A phenylalanine on a helix of the bacterial heat shock protein HspQ offers its aromatic ring to a binder, within a site that also takes in several strands, their neighbouring loops and a leucine-bearing C-terminal tail. HspQ is the target here, and its partner is a minibinder of 79 residues. Every structure and every effect on binding described below comes from computation, with no experimental measurement behind it.

Target sequence: MNGKWSIGAIVHHKKYDYRGVIISFDPYCRADEQWYENNRTQPTREQPWYHVLVDNSEATTYVAEENLELALAKQPIQHPLLTQFFSSYHQGRYYSLNLN

Starting binder sequence: MSSEAERAAARARAAIERMASPDPDEAQRAYREAARLIIENAGLFDRRLLRALKREFQEAGRERIRRIIRRIFKNQWSD

A model of the two together, with the target as the first chain:
């Protein structure tokens, strides 16, 4: 199942009001039940869930699709792990190396 | 395939193997090097070999990313 947001997209969390970049996703929540029970928003597990690098932070988050929207601000994300996932930035999106 | 092409493919594959390094900085260097070697030597490879190298690179890349994700989120959930 394809997610609404692409890897490398800059997104905004609707409830906690931060920007981040998507580095991976699962078609449904793969976190164990203990983690999910402690998740404060408890969105349905049966939607895409995204791994996100949080802008201006060392933090990473695991976020349900319903809690994300495309970020209005297109400026680059600052995160110490950014270069582990991406090699370039262009027009509000990050890219990994692609072989044509 | 020429011996130059064989040596270039071997170098690319060695770099792809290093993408599995448990050291993230080494794995990242290997990722960039593997891509460079495939791109710079693409003209030496026949179509079948080039496709194989690209596939191997992409698979190794996905495994590297999975490893990083697993490390980052180890404290947030159990496998």
């Amino acid at each position: 199942m394809n997610g609404k947001w692409s890897i490398g997209a800059i997104v905004h969390h609707k409830k906690y009001d931060y920007r981040g970049v998507i580095i991976s996703f699962d078609p449904y929540c793969r976190a164990d039940e203990q983690w999910y029970e402690n998740n404060r928003t408890q969105p349905t597990r049966e939607q895409p869930w995204y791994h996100v690098l949080v802008d201006n932070s060392e933090a990473t988050t695991y976020v349900a699709e319903e809690n994300l929207e495309l970020a209005l601000a297109k400026q680059p994300i600052q995160h110490p792990l950014l270069t582990q996932f991406f090699s370039s930035y262009h027009q509000g999106r990050y890219y990994s190396l692609n072989l044509n | 395939m020429s011996s130059e092409a064989e040596r270039a493919a071997a170098r690319a594959r060695a770099a792809i193997e290093r993408m599995a390094s448990p050291d993230p900085d080494e794995a990242q260097r290997a990722y960039r090097e593997a891509a460079r070697l495939i791109i710079e030597n693409a003209g030496l490879f026949d179509r079948r070999l080039l496709r194989a190298l690209k596939r191997e690179f992409q698979e190794a890349g996905r495994e590297r990313i999975r490893r990083i994700i697993r490390r980052i989120f180890k404290n947030q959930w159990s496998d």

At the outset, the binder's second helix meets target T83, Q84 and the tail residues L97 and L99. Its third helix runs from target L99 across F85 to the strand residues I23, H51 and T60, and the following loop reaches target W35 and Y62. Each mutant is compared with the working design, meaning the best sequence up to that point.

The mutant with I to A at position 69 is predicted to be far less able to bind. Binder I69, on the third helix, rests against target I23, H51 and F85, whereas alanine yields no reliable model of the complex. A lone methyl group probably leaves this largely hydrophobic patch unfilled.

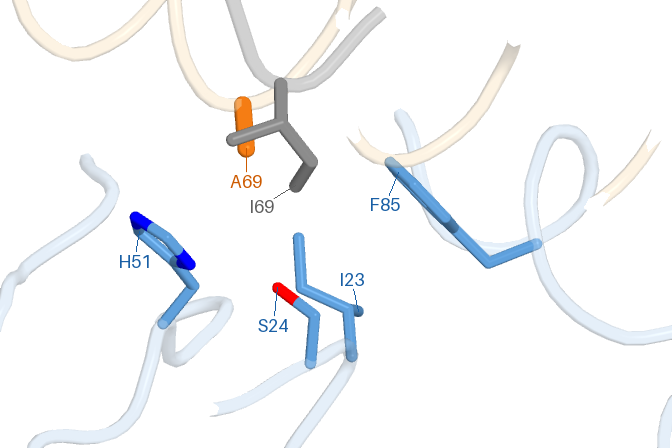
I to A at position 69, with the old side chain in gray, the new one in orange and target I23, S24, H51 and F85 in blue. In every panel, a dashed line is a polar contact in that particular model; the description keeps to bonds found in a majority of the models.

For R to Q at position 64, the predicted outcome is a large loss of affinity. From the third helix, arginine hydrogen-bonds to the backbone and side chain of target Q84. With glutamine the binder cannot be placed confidently, perhaps because the shorter, neutral side chain cannot reproduce those bonds.

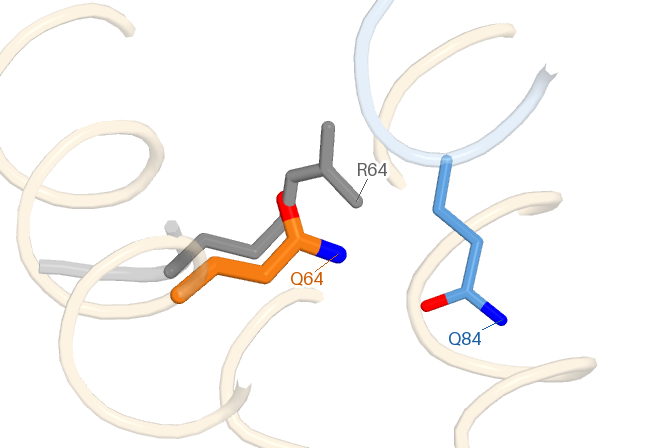
R to Q at position 64, beside target Q84.

Our model estimates that D to A at position 25 leaves binding about the same. This second-helix aspartate only grazes target Q84, and alanine makes no lasting contact. New contacts elsewhere, including a hydrogen bond from binder Q76 to target T60, bring no net advantage, and the swap is set aside.

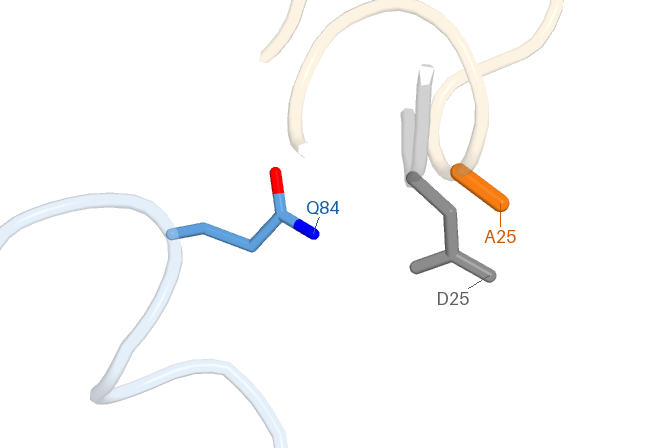
D to A at position 25, near target Q84.

Swapping I to L at position 69 is expected to leave the binder about as able to bind. Leucine keeps target I23 and F85 and exchanges H51 for S24, suggesting that a differently branched side chain of equal size serves equally well. The starting sequence remains the working design.

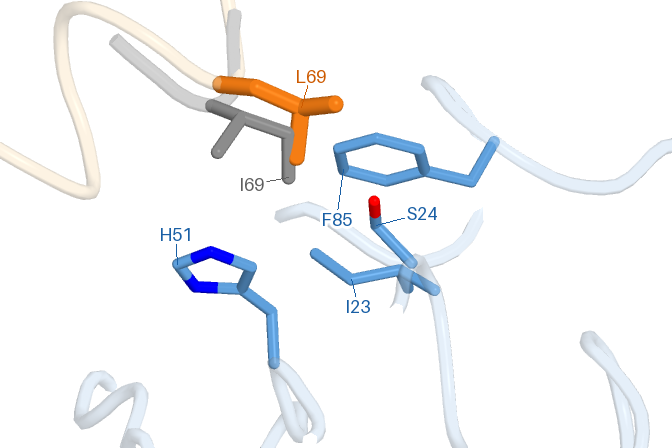
I to L at position 69, among target I23, S24, H51 and F85.

For A to F at position 35, the prediction is a gain of affinity. Alanine on the second helix touches only target L97, while phenylalanine extends across L97, N98 and L99. The broad ring plausibly buries tail surface that a methyl cannot reach. Binder F73 also picks up target A31, and this mutant becomes the working design.

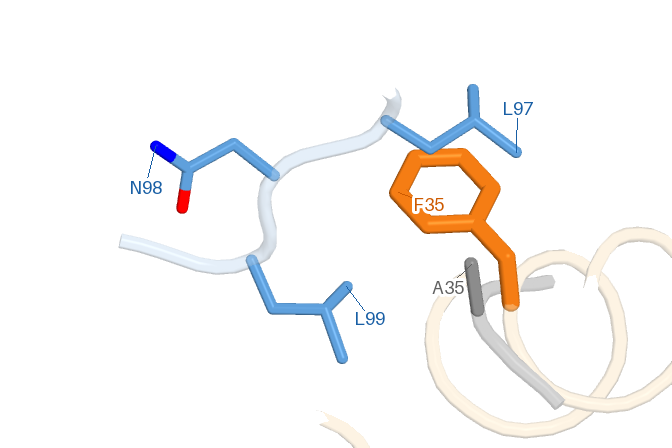
A to F at position 35, with target L97, N98 and L99.

By our model's estimate, F to Y at position 73 diminishes binding. Phenylalanine, late in the third helix, lies against target A31, but tyrosine merely brushes D32. The added hydroxyl may be awkward to accommodate where the ring sat. New hydrogen bonds from binder S78 and D79 to target Y62 and N39, respectively, do not compensate.

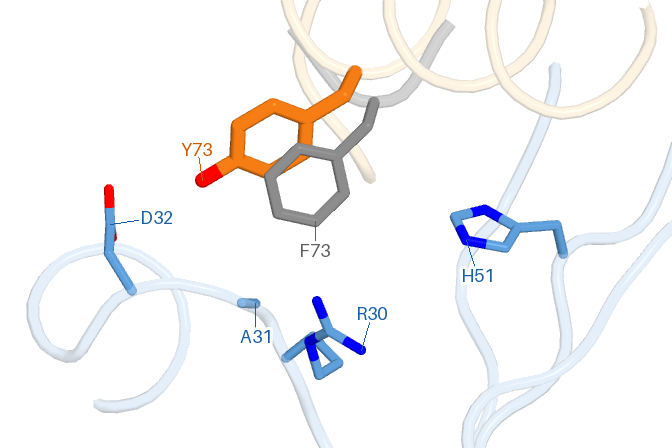
F to Y at position 73, with target R30, A31, D32 and H51.

The mutant with I to V at position 69 is predicted to bind about as well as the working design. Of target I23, S24, H51 and F85, valine retains only H51, and hydrogen bonds from binder K54 and R64 also lapse. The contacts do not explain this tolerance, and isoleucine stays.

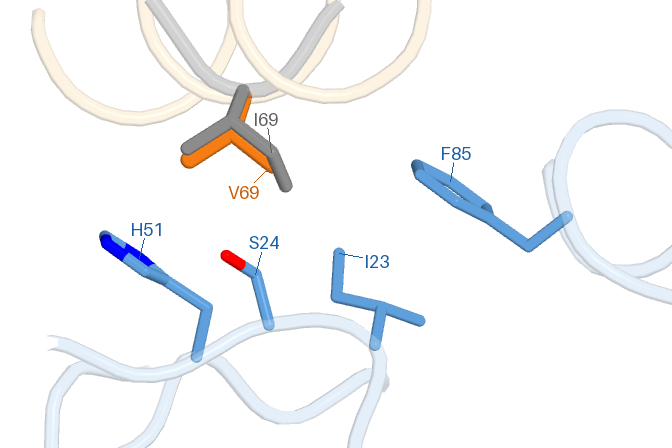
I to V at position 69, among target I23, S24, H51 and F85.

With F to A at position 57, the computed outcome is essentially unchanged affinity. The third-helix ring leans on target L99, which alanine scarcely reaches, while binder R32 gains a hydrogen bond to the backbone of target T83. Other binder residues around that leucine may make the ring dispensable, though the swap is not kept.

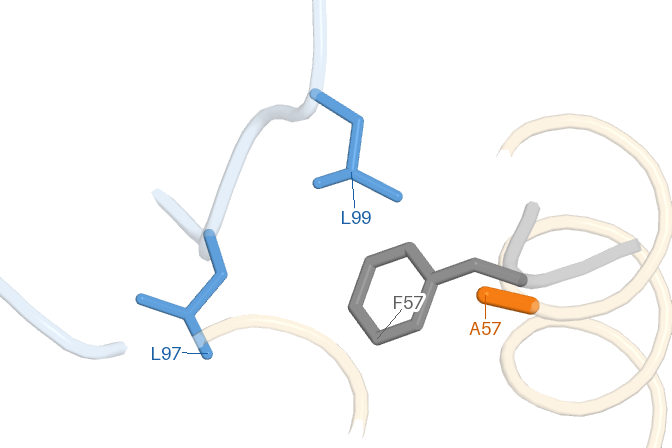
F to A at position 57, near target L97 and L99.

Our model estimates that I to R at position 68 weakens binding. Either side chain reaches target F85 from the third helix, but the mutant loses the hydrogen bond between binder R64 and the side chain of target Q84. A second positive charge one turn from R64 may disturb it, and arginine is also costlier to bury than isoleucine.

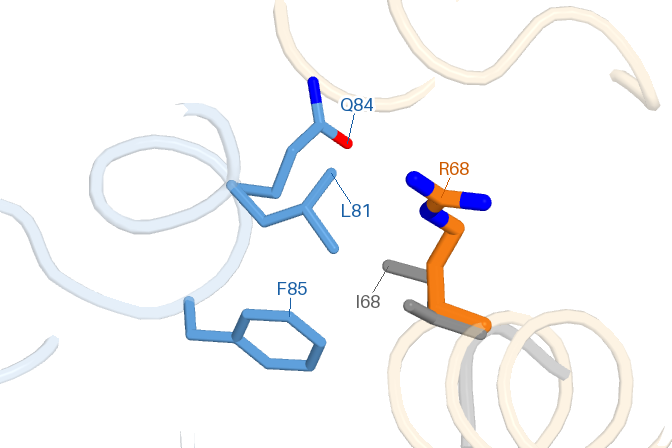
I to R at position 68, with target L81, Q84 and F85.

Swapping Y to I at position 31 is expected to leave binding much as it is. Tyrosine on the second helix lies against target L97 and hydrogen-bonds to its backbone, whereas isoleucine makes only glancing contact. Binder Q28, K54 and R64 lose hydrogen bonds too, so the contacts leave the neutral result unexplained. Tyrosine is retained.

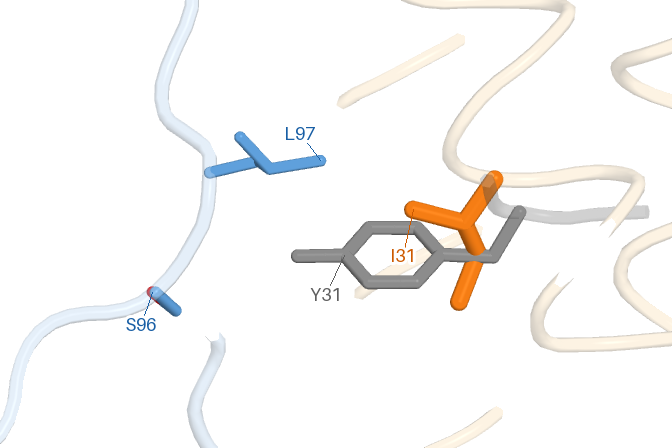
Y to I at position 31, beside target S96 and L97.

For Q to L at position 28, the predicted outcome is higher affinity. This second-helix glutamine hydrogen-bonds to target Q84 and the backbone of T83, while leucine only skims those residues. The contacts alone do not account for the gain, although leucine favors a helix and has no amide to strip of water. The swap joins F35 in the working design.

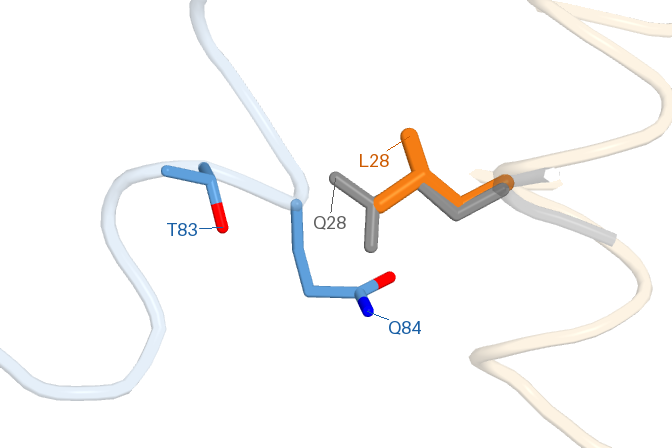
Q to L at position 28, beside target T83 and Q84.

In our model, Q to N at position 58 has little effect on binding. Glutamine on the third helix hydrogen-bonds to target N100, and the shorter asparagine bonds to the backbone of L99 instead, while binder F35 loses touch with target N98. One polar link seems to replace another, and glutamine stays.

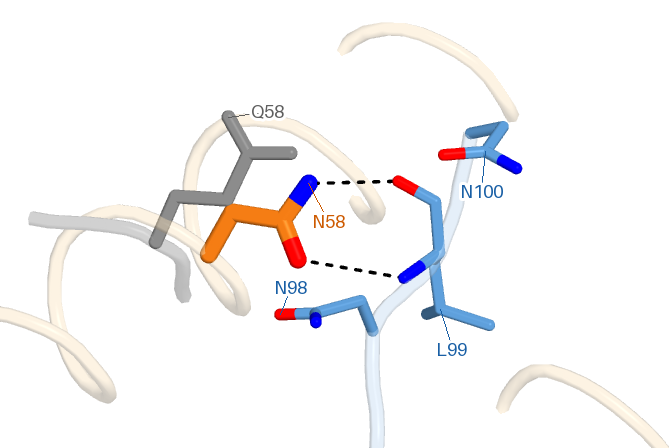
Q to N at position 58, with target N98, L99 and N100.

The mutant with I to S at position 72 is predicted to be about equally able to bind. Isoleucine on the third helix contacts target T60 and L81, which the small, polar serine hardly reaches. That packing may contribute little, or a new contact between binder W77 and target T61 may offset it. The working design is unchanged.

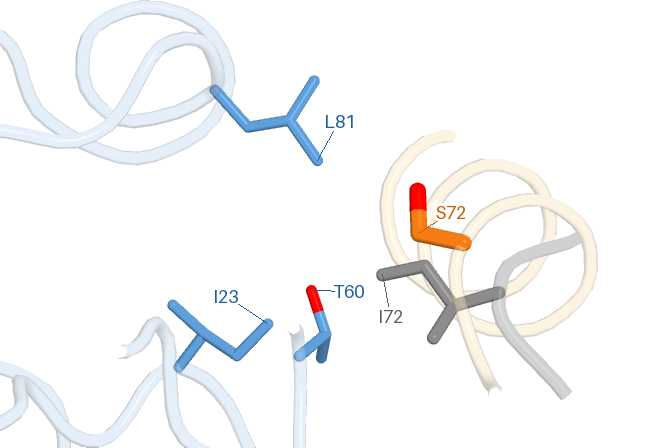
I to S at position 72, with target I23, T60 and L81.

For F to I at position 35, the computed result is a loss of affinity. Isoleucine still meets target L97, N98 and L99, so the partners themselves do not reveal why. Taken with the alanine comparison, the result suggests that a flat ring covers the tail better than a smaller aliphatic group does.

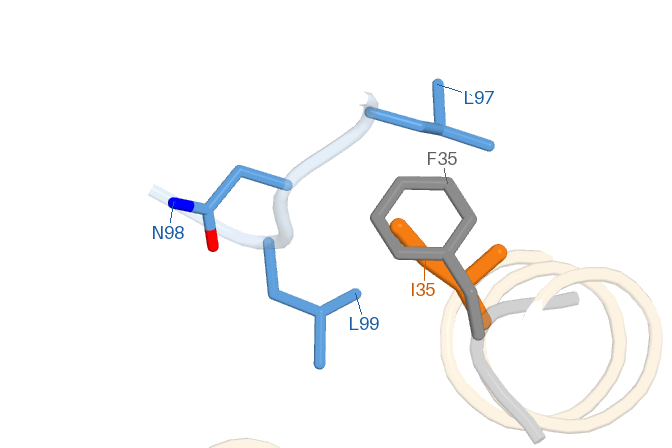
F to I at position 35, with target L97, N98 and L99.

Our model estimates that Q to L at position 76 boosts binding. In the binder's C-terminal loop, glutamine makes only marginal contact with target W35, whereas leucine settles against W35 and Y62. These aromatic residues probably suit a nonpolar partner better than an amide. Binder F73 also gains target R30, and L76 is carried forward with L28 and F35.

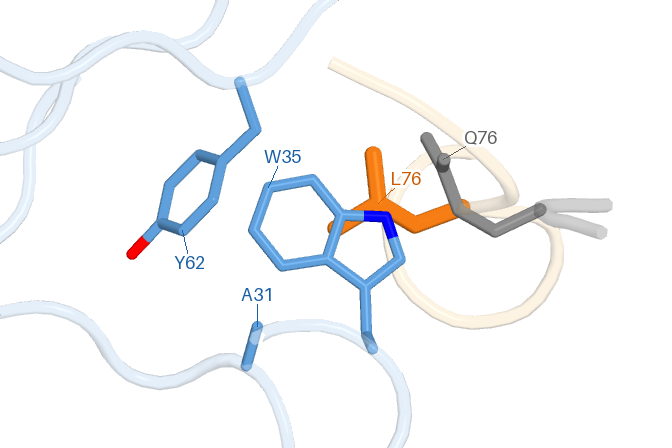
Q to L at position 76, with target A31, W35 and Y62.

In this background, I to A at position 69 is expected to leave the binder far less able to bind. Isoleucine spans target I23, S24, H51 and F85, and alanine again gives no dependable arrangement. The gains elsewhere apparently cannot replace hydrophobic bulk here, for which valine is the smallest adequate residue tried.

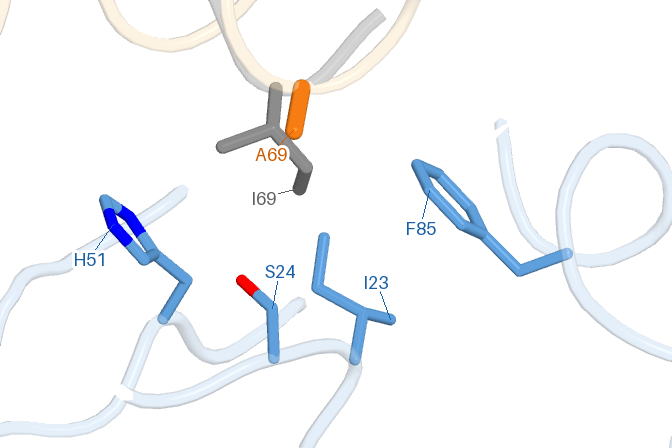
I to A at position 69, among target I23, S24, H51 and F85.

For R to I at position 32, the prediction is a large loss of affinity. Arginine on the second helix only lightly touches target T83 and L97, yet with isoleucine no trustworthy complex emerges. Such slight contacts do not explain the result, and a role for the charge or the flexible side chain remains conjecture.

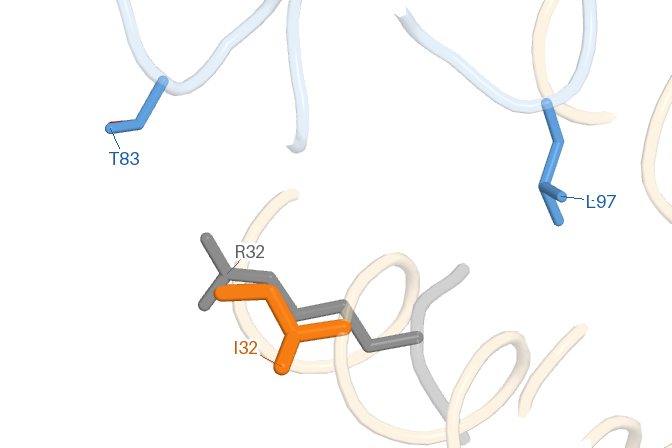
R to I at position 32, near target T83 and L97.

By our model's estimate, N to R at position 75 does not appreciably change binding. Neither residue holds a steady contact with the target from the end of the third helix, which probably explains the indifference. Binder W77 gains target D32, but the swap is not adopted.

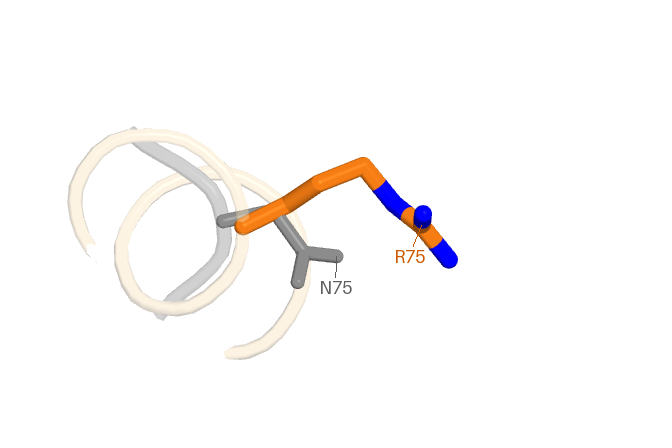
N to R at position 75, with no target residue near enough to be drawn.

The mutant with L to F at position 28 is predicted to be less able to bind. Leucine now rests on target Q84, and phenylalanine adds T83, but binder I68 loses its own contact with Q84. The ring may crowd a spot that suits a medium-sized nonpolar residue, so leucine stays.

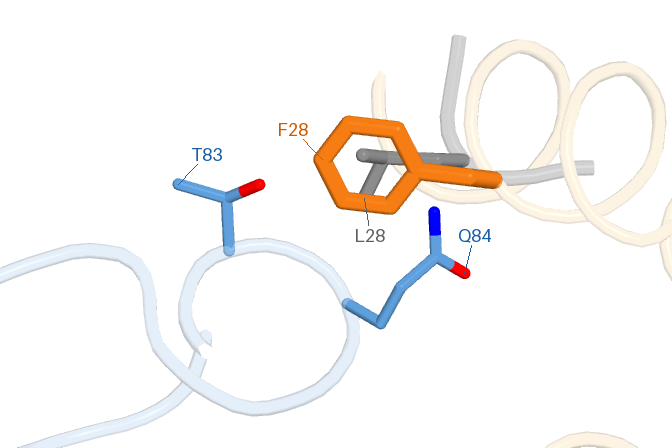
L to F at position 28, beside target T83 and Q84.

The best design overall combines Q to L at position 28, A to F at position 35 and Q to L at position 76. Its interface is modelled with confidence, and it is predicted to bind far better than the starting sequence.

Final binder sequence: MSSEAERAAARARAAIERMASPDPDEALRAYREAFRLIIENAGLFDRRLLRALKREFQEAGRERIRRIIRRIFKNLWSD

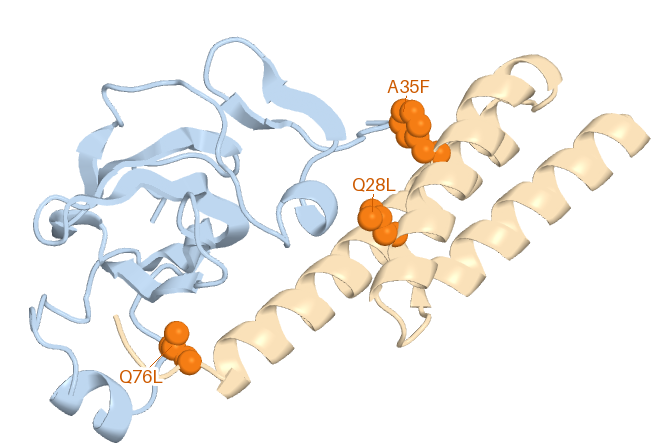
The final complex, with the target in pale blue, the binder in pale orange and the side chains that differ from the start as orange spheres.

The predictions favor a binder anchored by a branched aliphatic residue at position 69, facing target I23, H51 and F85, and by R64, hydrogen-bonded to target Q84. Around these they favor phenylalanine at position 35 against the target's tail, leucine at 76 against target W35 and Y62, and leucine at 28 beside target Q84. Binder I68 and F73 are worth keeping, as is R32, although its role is unclear. Positions 25, 31, 57, 58, 72 and 75 each tolerate the single swap tried.

The same predictions argue most strongly against alanine at 69, glutamine at 64 and isoleucine at 32, and also against arginine at 68, tyrosine at 73, isoleucine at 35 and phenylalanine at 28. On this surface, the modelled gains come from nonpolar side chains sized to their particular patch, and additional contacts alone are an unreliable guide.